Q: The target is pyridoxamine 5'-phosphate oxidase from Parvibaculaceae: MTDTTISDRQDGSEPDKAAGQPDYYSQLDAAENMAWDMLEKGAASAKQAFHTPVLATVTADGAPQARTIVMREADRDTLMLRGNTDQRAPKAHQIANDSRVQLLFYDASAKVQIRVTAHADLITQGATRTEAWATSMPGSKVCYLAQGAPGTDQDAPTSGLPDYADQGQRVAPDKLEAGMKNFAVIRFSVEAIDWLYLDSNGHRRAQFDYVSNKKSWVIP

The starting minibinder is: MKLTSKILKKAADNSVNDPLDYGDDEKSLDELFDELIEFFGGKESVKEKYEDWKAQFIALYEKKKAAR

A model of the two together, with the target as the first chain:
């Protein structure tokens, strides 16, 4: 095969360090597609690093707080991500007060970090919340039976669960439903993605701003 | 709320994503399906369509598991 593809790139693509690299190393659309592919796979499988991102929120006093959440949906066509939460948790109150959030994803195998800037909505009723509950696995519902809000002080180690739900016991479906009142959906409206690829031949970083419709390479 | 094909597919997808490996050592897909439909009123809510809904759930689960 001849090197005719290299001559096609002499107008500024700079392919000399991109040789032998994946397409997302030097092609902006490929980086964007890879970012959404990883987000969607993360939502679809507990085995993916992107299943458990860090969610950063802002307290009423303007301080940052962060914790791991479970990613449940990602939809590139609607620019949406979804997680669930106990509506009694501090993050739920923080989102209700200031909807500006960031999600941080990292995959050590792929050497990719993604930061998602988003607007978060807490959904505590209606079809979206009810369908999310109805399609949740029984084991995933157990934490909503906790007898106090996440983060409540205790004098001794505890799960916070009632005796019938503690220690990994199977909980009858009718008892699981008592937790639904504490269950909420967090819907993330994606505003921007910051994509970082770590490579020994030179890192790559791109920003995809969906509010301004600007997509660009940036310095790592 | 009424069981639909959309809800069934979401439940099947979530089952494959669960850390438990349904259909093998820890919990049968039949048992899981029975637990999931309790939200919709159990077997009575689907009546004569119960076997059809269950077969669809299992098929969706197996299709999704094979694709991962």
């Amino acid at each position: 095969m001849t090197d005719t593809t290299i001559s096609d790139r002499q107008d500024g693509s700079e392919p000399d360090k991109a040789a032998g690299q994946p397409d997302y190393y030097s092609q902006l659309d490929a980086a964007e597609n890879m970012a959404w592919d990883m987000l969607e796979k993360g939502a679809a499988s507990a085995k993916q690093a992107f299943h458990t991102p860090v969610l950063a929120t802002v307290t009423a006093d303007g301080a940052p707080q962060a914790r791991t959440i479970v990613m449940r949906e990602a939809d590139r066509d609607t620019l949406m991500l979804r997680g669930n939460t106990d509506q009694r948790a501090p993050k739920a109150h923080q989102i209700a007060n200031d909807s500006r959030v960031q999600l941080l994803f990292y995959d050590a195998s792929a050497k990719v970090q993604i930061r998602v800037t988003a607007h978060a909505d807490l959904i505590t009723q209606g079809a979206t919340r009810t369908e999310a509950w109805a399609t949740s696995m029984p084991g995933s519902k157990v934490c909503y039976l906790a007898q106090g809000a996440p983060g409540t002080d205790q004098d001794a180690p505890t799960s916070g669960l009632p005796d019938y739900a503690d220690q990994g016991q199977r909980v009858a479906p009718d008892k699981l439903e008592a937790g639904m009142k504490n269950f909420a959906v967090i819907r993330f409206s994606v505003e921007a993605i910051d994509w970082l690829y770590l490579d020994s031949n030179g890192h790559r970083r791109a920003q995809f701003d969906y509010v301004s419709n600007k997509k660009s390479w940036v310095i790592p | 709320m009424k069981l639909t094909s959309k809800i069934l597919k979401k439940a099947a997808d979530n089952s494959v994503n669960d850390p438990l490996d349904y259909g093998d050592d820890e919990k049968s897909l039949d048992e899981l399906f029975d637990e999931l439909i309790e939200f919709f009123g159990g077997k009575e809510s689907v009546k004569e369509k119960y076997e059809d809904w269950k077969a669809q759930f299992i098929a969706l689960y197996e299709k999704k598991k094979a694709a991962r």

A: All structures and outcomes here are computed, with no measurements behind them.

Q: In the binder, Ile7 on helix 1 rests against target Thr135, and Glu38 on helix 2 against target Pro173. Would Ile7→Ala with Glu38→Met be an upgrade?

A: No, a predicted downgrade. The mutant has no reliable placement on the target. Alanine may leave a gap beside Thr135, but either edit could be responsible.

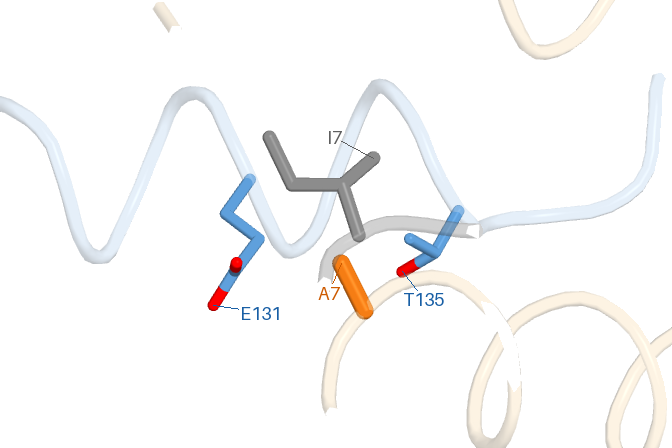
Ile7→Ala near target Glu131 and Thr135, with the old side chain gray, the new one orange and target residues blue. The close-ups each come from a single predicted structure, whose polar contacts are dashed; the description keeps to bonds found in a majority of the models.

Q: Phe39, on binder helix 2, nestles among target Thr130, Trp133, Ala134, Glu177 and Met180. Give me a call on Phe39→Val: keep, cut, or indifferent?

A: Cut; predicted binding worsens, and no convincing complex emerges. Valine is probably too small to fill the ring's place.

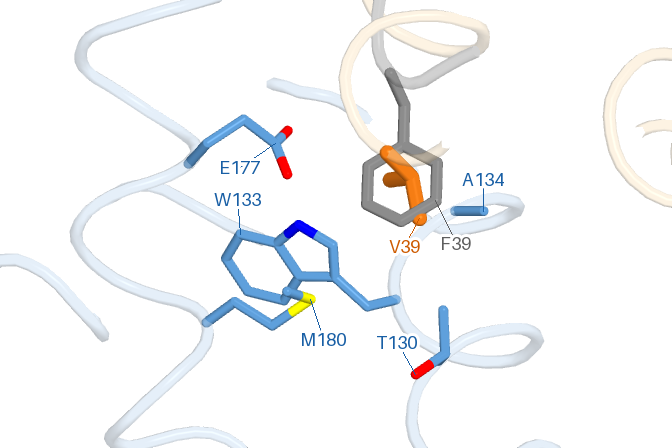
Phe39→Val among target Thr130, Trp133, Ala134, Glu177 and Met180.

Q: Lys10, on binder helix 1, forms a salt bridge with target Glu73 and touches Thr135. Does Lys10→Tyr raise, lower, or preserve binding?

A: Lowers it, in the prediction. The binder's position becomes uncertain, plausibly because neutral tyrosine cannot replace the charge pair.

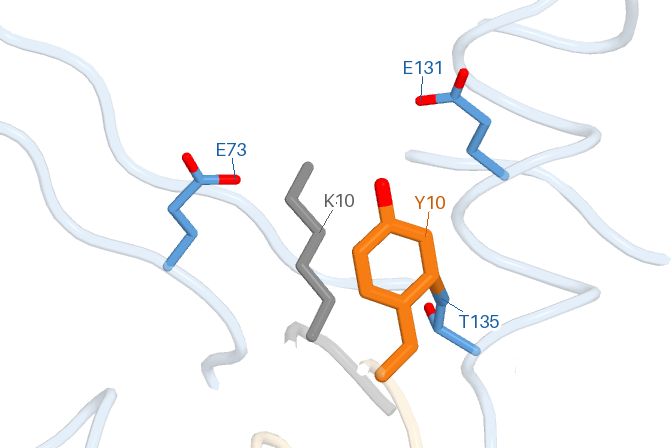
Lys10→Tyr near target Glu73, Glu131 and Thr135.

Q: A turn along, Asn14 hydrogen-bonds to the backbone of target Thr135. Rate Asn14→Arg as positive, negative, or null for affinity.

A: Negative, most likely, as modelled. There is no dependable structure to inspect, but arginine may be too long to make that close bond.

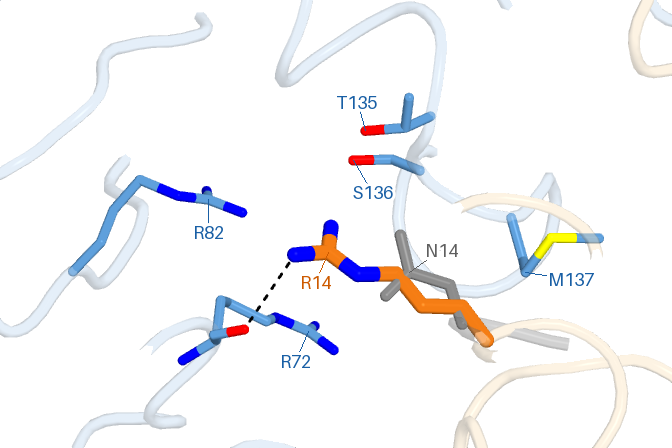
Asn14→Arg near target Arg72, Arg82 and Thr135.

Q: The binder's loop residue Lys27 has no lasting contact, while Glu31 on helix 2 pairs with target Arg170. Suppose someone swaps in Lys27→Tyr and Glu31→Tyr. An upgrade?

A: Yes, a predicted upgrade, and this mutant becomes the running best. Tyr27 lies against target Met137, Gly139 and Arg170. Tyr31 meets target Pro138, Arg170 and Pro173 and hydrogen-bonds to the Val171 backbone. Binder Glu35 shifts its salt bridge from target Arg170 to Lys141. Broad rings seem to suit this proline-bearing surface, though neither edit can be credited alone.

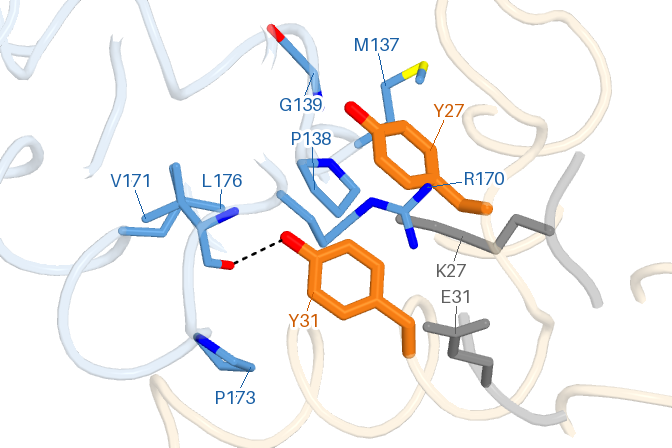
Lys27→Tyr and Glu31→Tyr beside target Met137, Pro138, Arg170 and Pro173.

Q: Tyr22, on binder helix 1, has no regular partner, and Phe39 still sits by target Trp133 and Ala134. Tyr22→Phe with Phe39→Tyr: keep, cut, or indifferent?

A: Keep both; predicted binding improves greatly. Phe22 touches target Ser140, and Tyr39 hydrogen-bonds to target Trp133 and Glu177. Binder Asp18 also gains a salt bridge to target Arg72, and binder Asn17 a bond to the target's Ala46 backbone. The hydroxyl at 39 probably satisfies polar groups while the ring preserves packing, but Phe22 may share the credit.

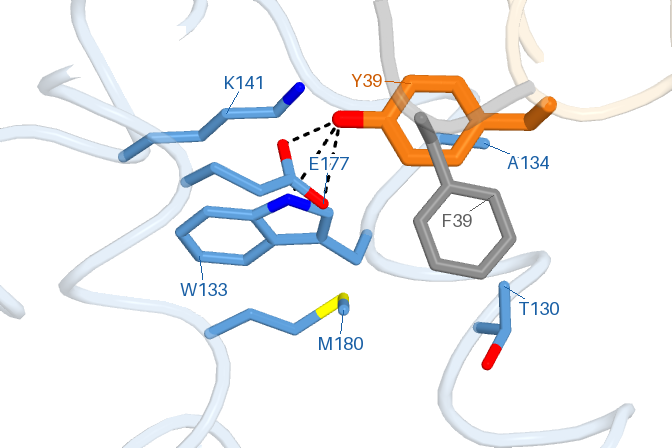
Phe39→Tyr with target Trp133, Ala134 and Glu177.

Q: The binder's terminal Met1 touches target Thr130 and Glu131, and Asp21 on helix 1 hydrogen-bonds to target His51. Consider Met1→Tyr with Asp21→His. What happens to binding?

A: It is predicted to fall sharply. Tyr1 touches target Thr130 and bonds to the Ala127 backbone, but His21 finds no stable partner, and binder Asp18 loses its bridge to target Arg72. Disrupting that polar cluster may outweigh anything gained at the terminus.

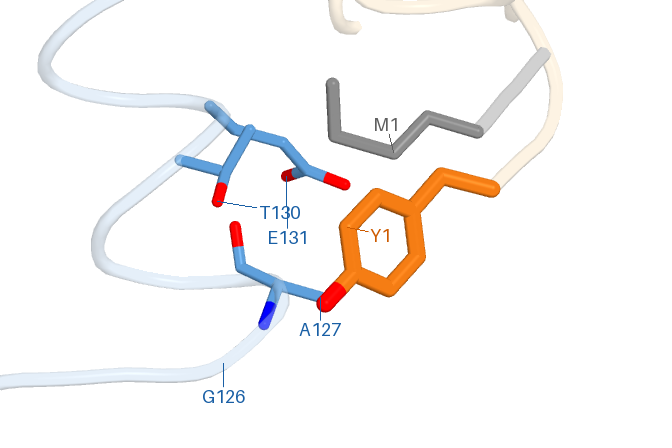
Met1→Tyr near target Ala127, Thr130 and Glu131.

Q: Ser15, on binder helix 1, only grazes target Met137. Is Ser15→Arg positive, negative, or null?

A: Null, most likely, for predicted affinity, so serine stays. Arginine leans on Met137, but binder Asp18 loses hydrogen bonds to target Met137 and Ser140. The gain and losses may cancel.

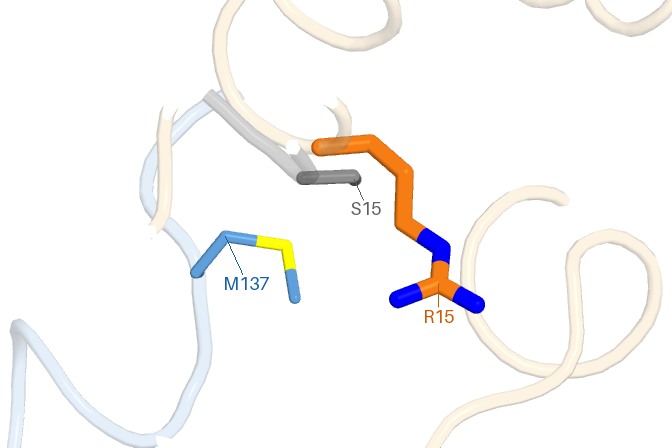
Ser15→Arg beside target Met137.

Q: Asp18, on the same helix, pairs with target Arg72 and bonds to Ser140 and the Met137 backbone. Would Asp18→Glu be an upgrade?

A: Yes, a computed upgrade, and it joins the running best. Glutamate keeps those bonds and adds packing against target Arg72 and Ser136. Its extra methylene probably gives a snugger fit with the same charge.

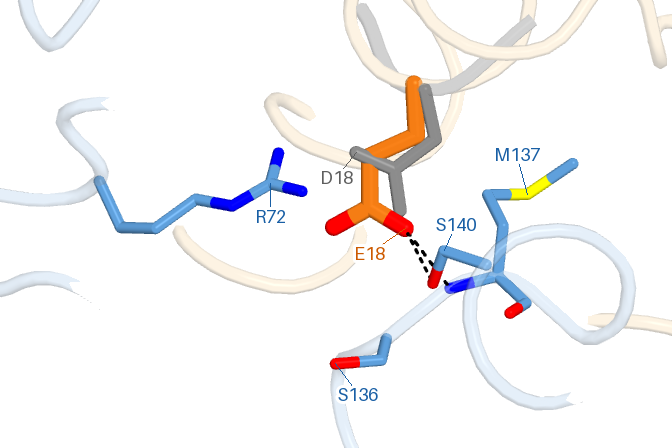
Asp18→Glu among target Arg72, Ser136, Met137 and Ser140.

Q: Its neighbor Asn17 bonds to the backbone of target Ala44 and Ala46, while binder Tyr31 now just brushes target Pro138 and Pro173. Your call on Asn17→Leu with Tyr31→Glu?

A: Cut; modelled binding is much worse. Glu31 regains its salt bridge with target Arg170, but Leu17 merely rests against target Ala44 and Ser45. Leucine's side chain cannot hydrogen-bond, a likely cost, although this mutant does not separate the edits.

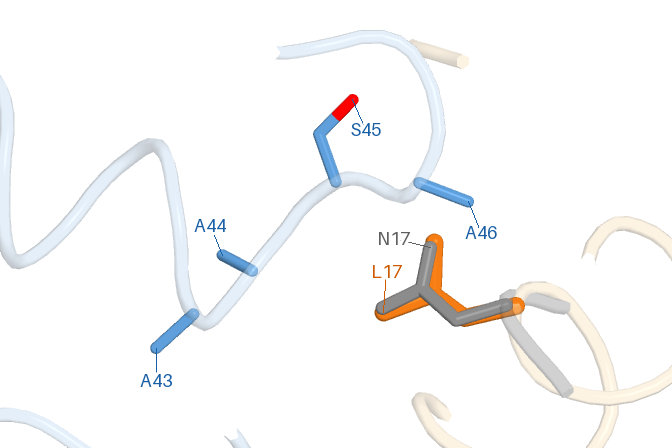
Asn17→Leu beside target Ala44, Ser45 and Ala46.

Q: The binder's terminal Arg68 touches target Lys47, putting like charges close together. Does Arg68→Gln raise, lower, or preserve binding?

A: Lowers it greatly, by prediction. Glutamine only skims target Ser45 and Lys47, and target Arg72 loses its packing with binder Glu18 and its salt bridge with binder Asp21. Arginine's reach may matter more than the repulsion, though the contacts do not fully explain so large a drop.

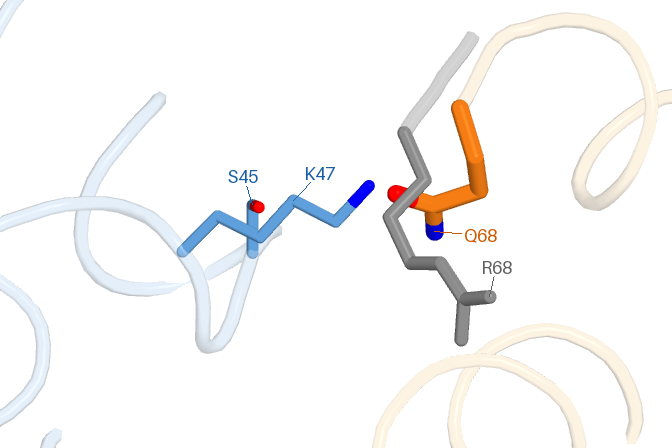
Arg68→Gln near target Ser45 and Lys47.

Q: Asp24, in a binder loop, touches target Gly139 and hydrogen-bonds to its backbone. How does Asp24→Ile rate?

A: Strongly negative for expected affinity. Isoleucine still touches Gly139 but loses the bond, probably leaving a backbone group unsatisfied. A new salt bridge from binder Lys10 to target Glu131 does not compensate.

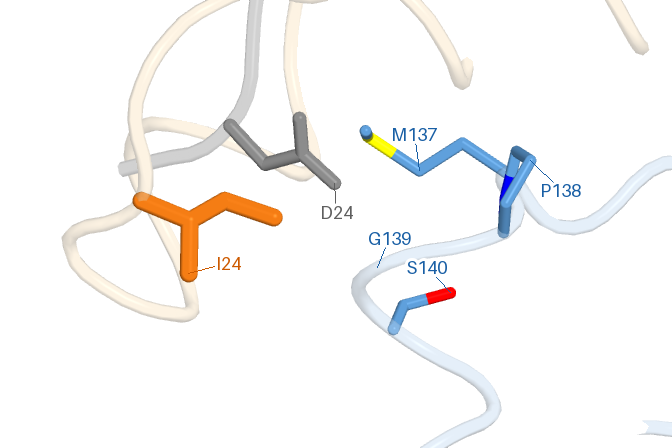
Asp24→Ile beside target Pro138, Gly139 and Ser140.

Q: In that loop, Glu26 holds target Arg170 through a salt bridge and a backbone hydrogen bond. Binder Tyr39 bonds to target Trp133 and Glu177. Suppose Glu26→Gln and Tyr39→Phe go in. An upgrade?

A: No, a large predicted downgrade. Gln26 makes no consistent contact, and Phe39 stays packed but without the hydrogen bonds. Losing the charge, the hydroxyl or both could explain it.

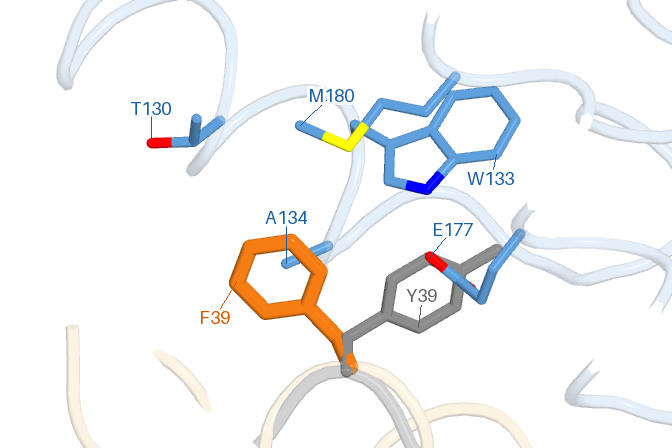
Tyr39→Phe near target Trp133 and Glu177, with the old binder laid onto the new pose.

Q: Binder Asn17 still bonds to the backbone of target Ala44 and Ala46. Asn17→Leu alone: keep, cut, or indifferent?

A: Cut; predicted binding worsens greatly, with no trustworthy arrangement of the complex. Leucine is therefore harmful without any edit at 31, which supports the idea that asparagine's bonds anchor this region.

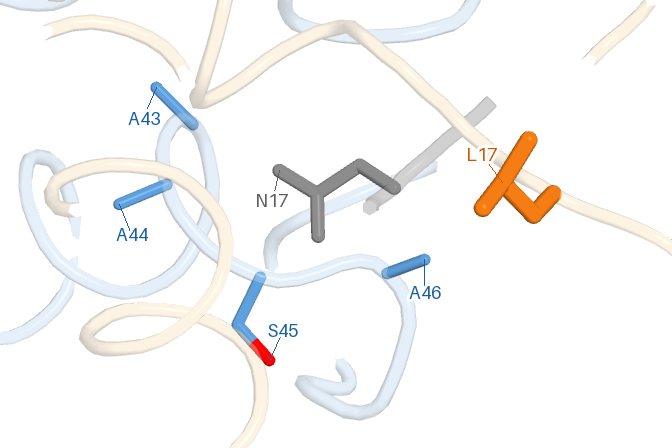
Asn17→Leu near target Ala44, Ser45 and Ala46, with the mutant laid onto the earlier design's pose.

Q: Consider Asn17→Leu together with Arg68→Gln, changing the binder's contacts with that backbone and with target Lys47. Is binding raised, lowered, or preserved?

A: Lowered steeply, as computed. The binder cannot be placed with confidence. Each edit hurts alone, and neither appears to rescue the other.

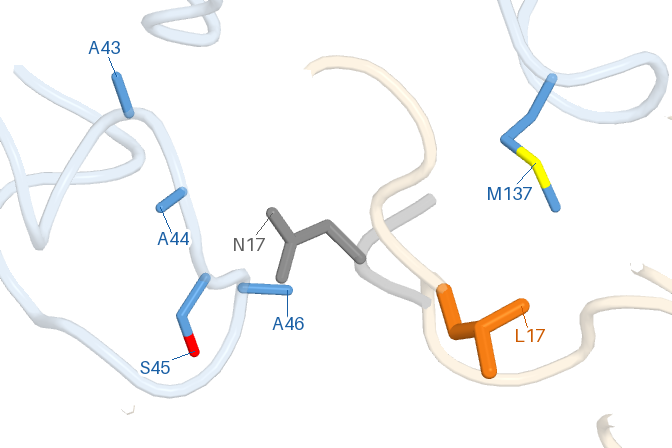
Asn17→Leu with target Ala44, Ser45, Ala46 and Met137.

Q: Which design is best overall?

A: The one carrying Asp18→Glu, Tyr22→Phe, Lys27→Tyr, Glu31→Tyr and Phe39→Tyr. Its interface is confidently modelled, and its predicted binding is far better than the starting design's.

Its sequence is: MKLTSKILKKAADNSVNEPLDFGDDEYSLDYLFDELIEYFGGKESVKEKYEDWKAQFIALYEKKKAAR

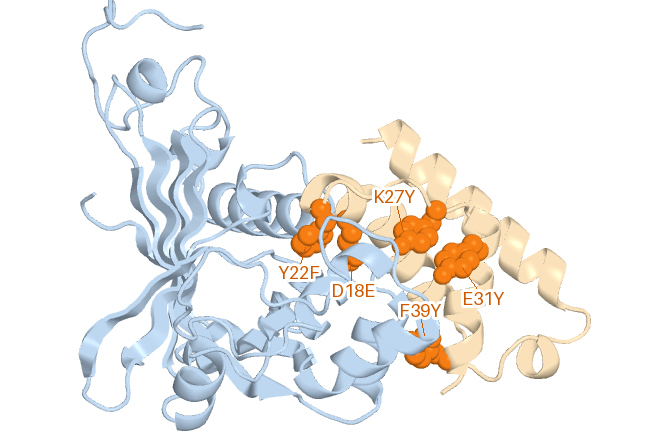
The final complex, with the target pale blue, the binder pale orange and side chains that differ from the start as orange spheres.

Q: What does this target want from a binder?

A: The predictions favor polar side chains that bond to the target's backbone: Asn14 to target Thr135, Asn17 to target Ala44 and Ala46, Glu18 to target Met137, and Asp24 to target Gly139. They also favor matched charges, with Lys10 facing target Glu73, Glu18 and Asp21 facing target Arg72, and Glu26 facing target Arg170.

Binder position 39 appears to need an aromatic ring, preferably tyrosine, to reach target Trp133 and Glu177. Rings at 22, 27 and 31 look useful too. The evidence for those rings, the hydroxyl at 39 and the acids at 21 and 26 comes only from paired edits.

The predictions argue against trading backbone hydrogen bonds for hydrophobic contact, shrinking the side chain at 39, or replacing Arg68 merely because a like charge lies nearby.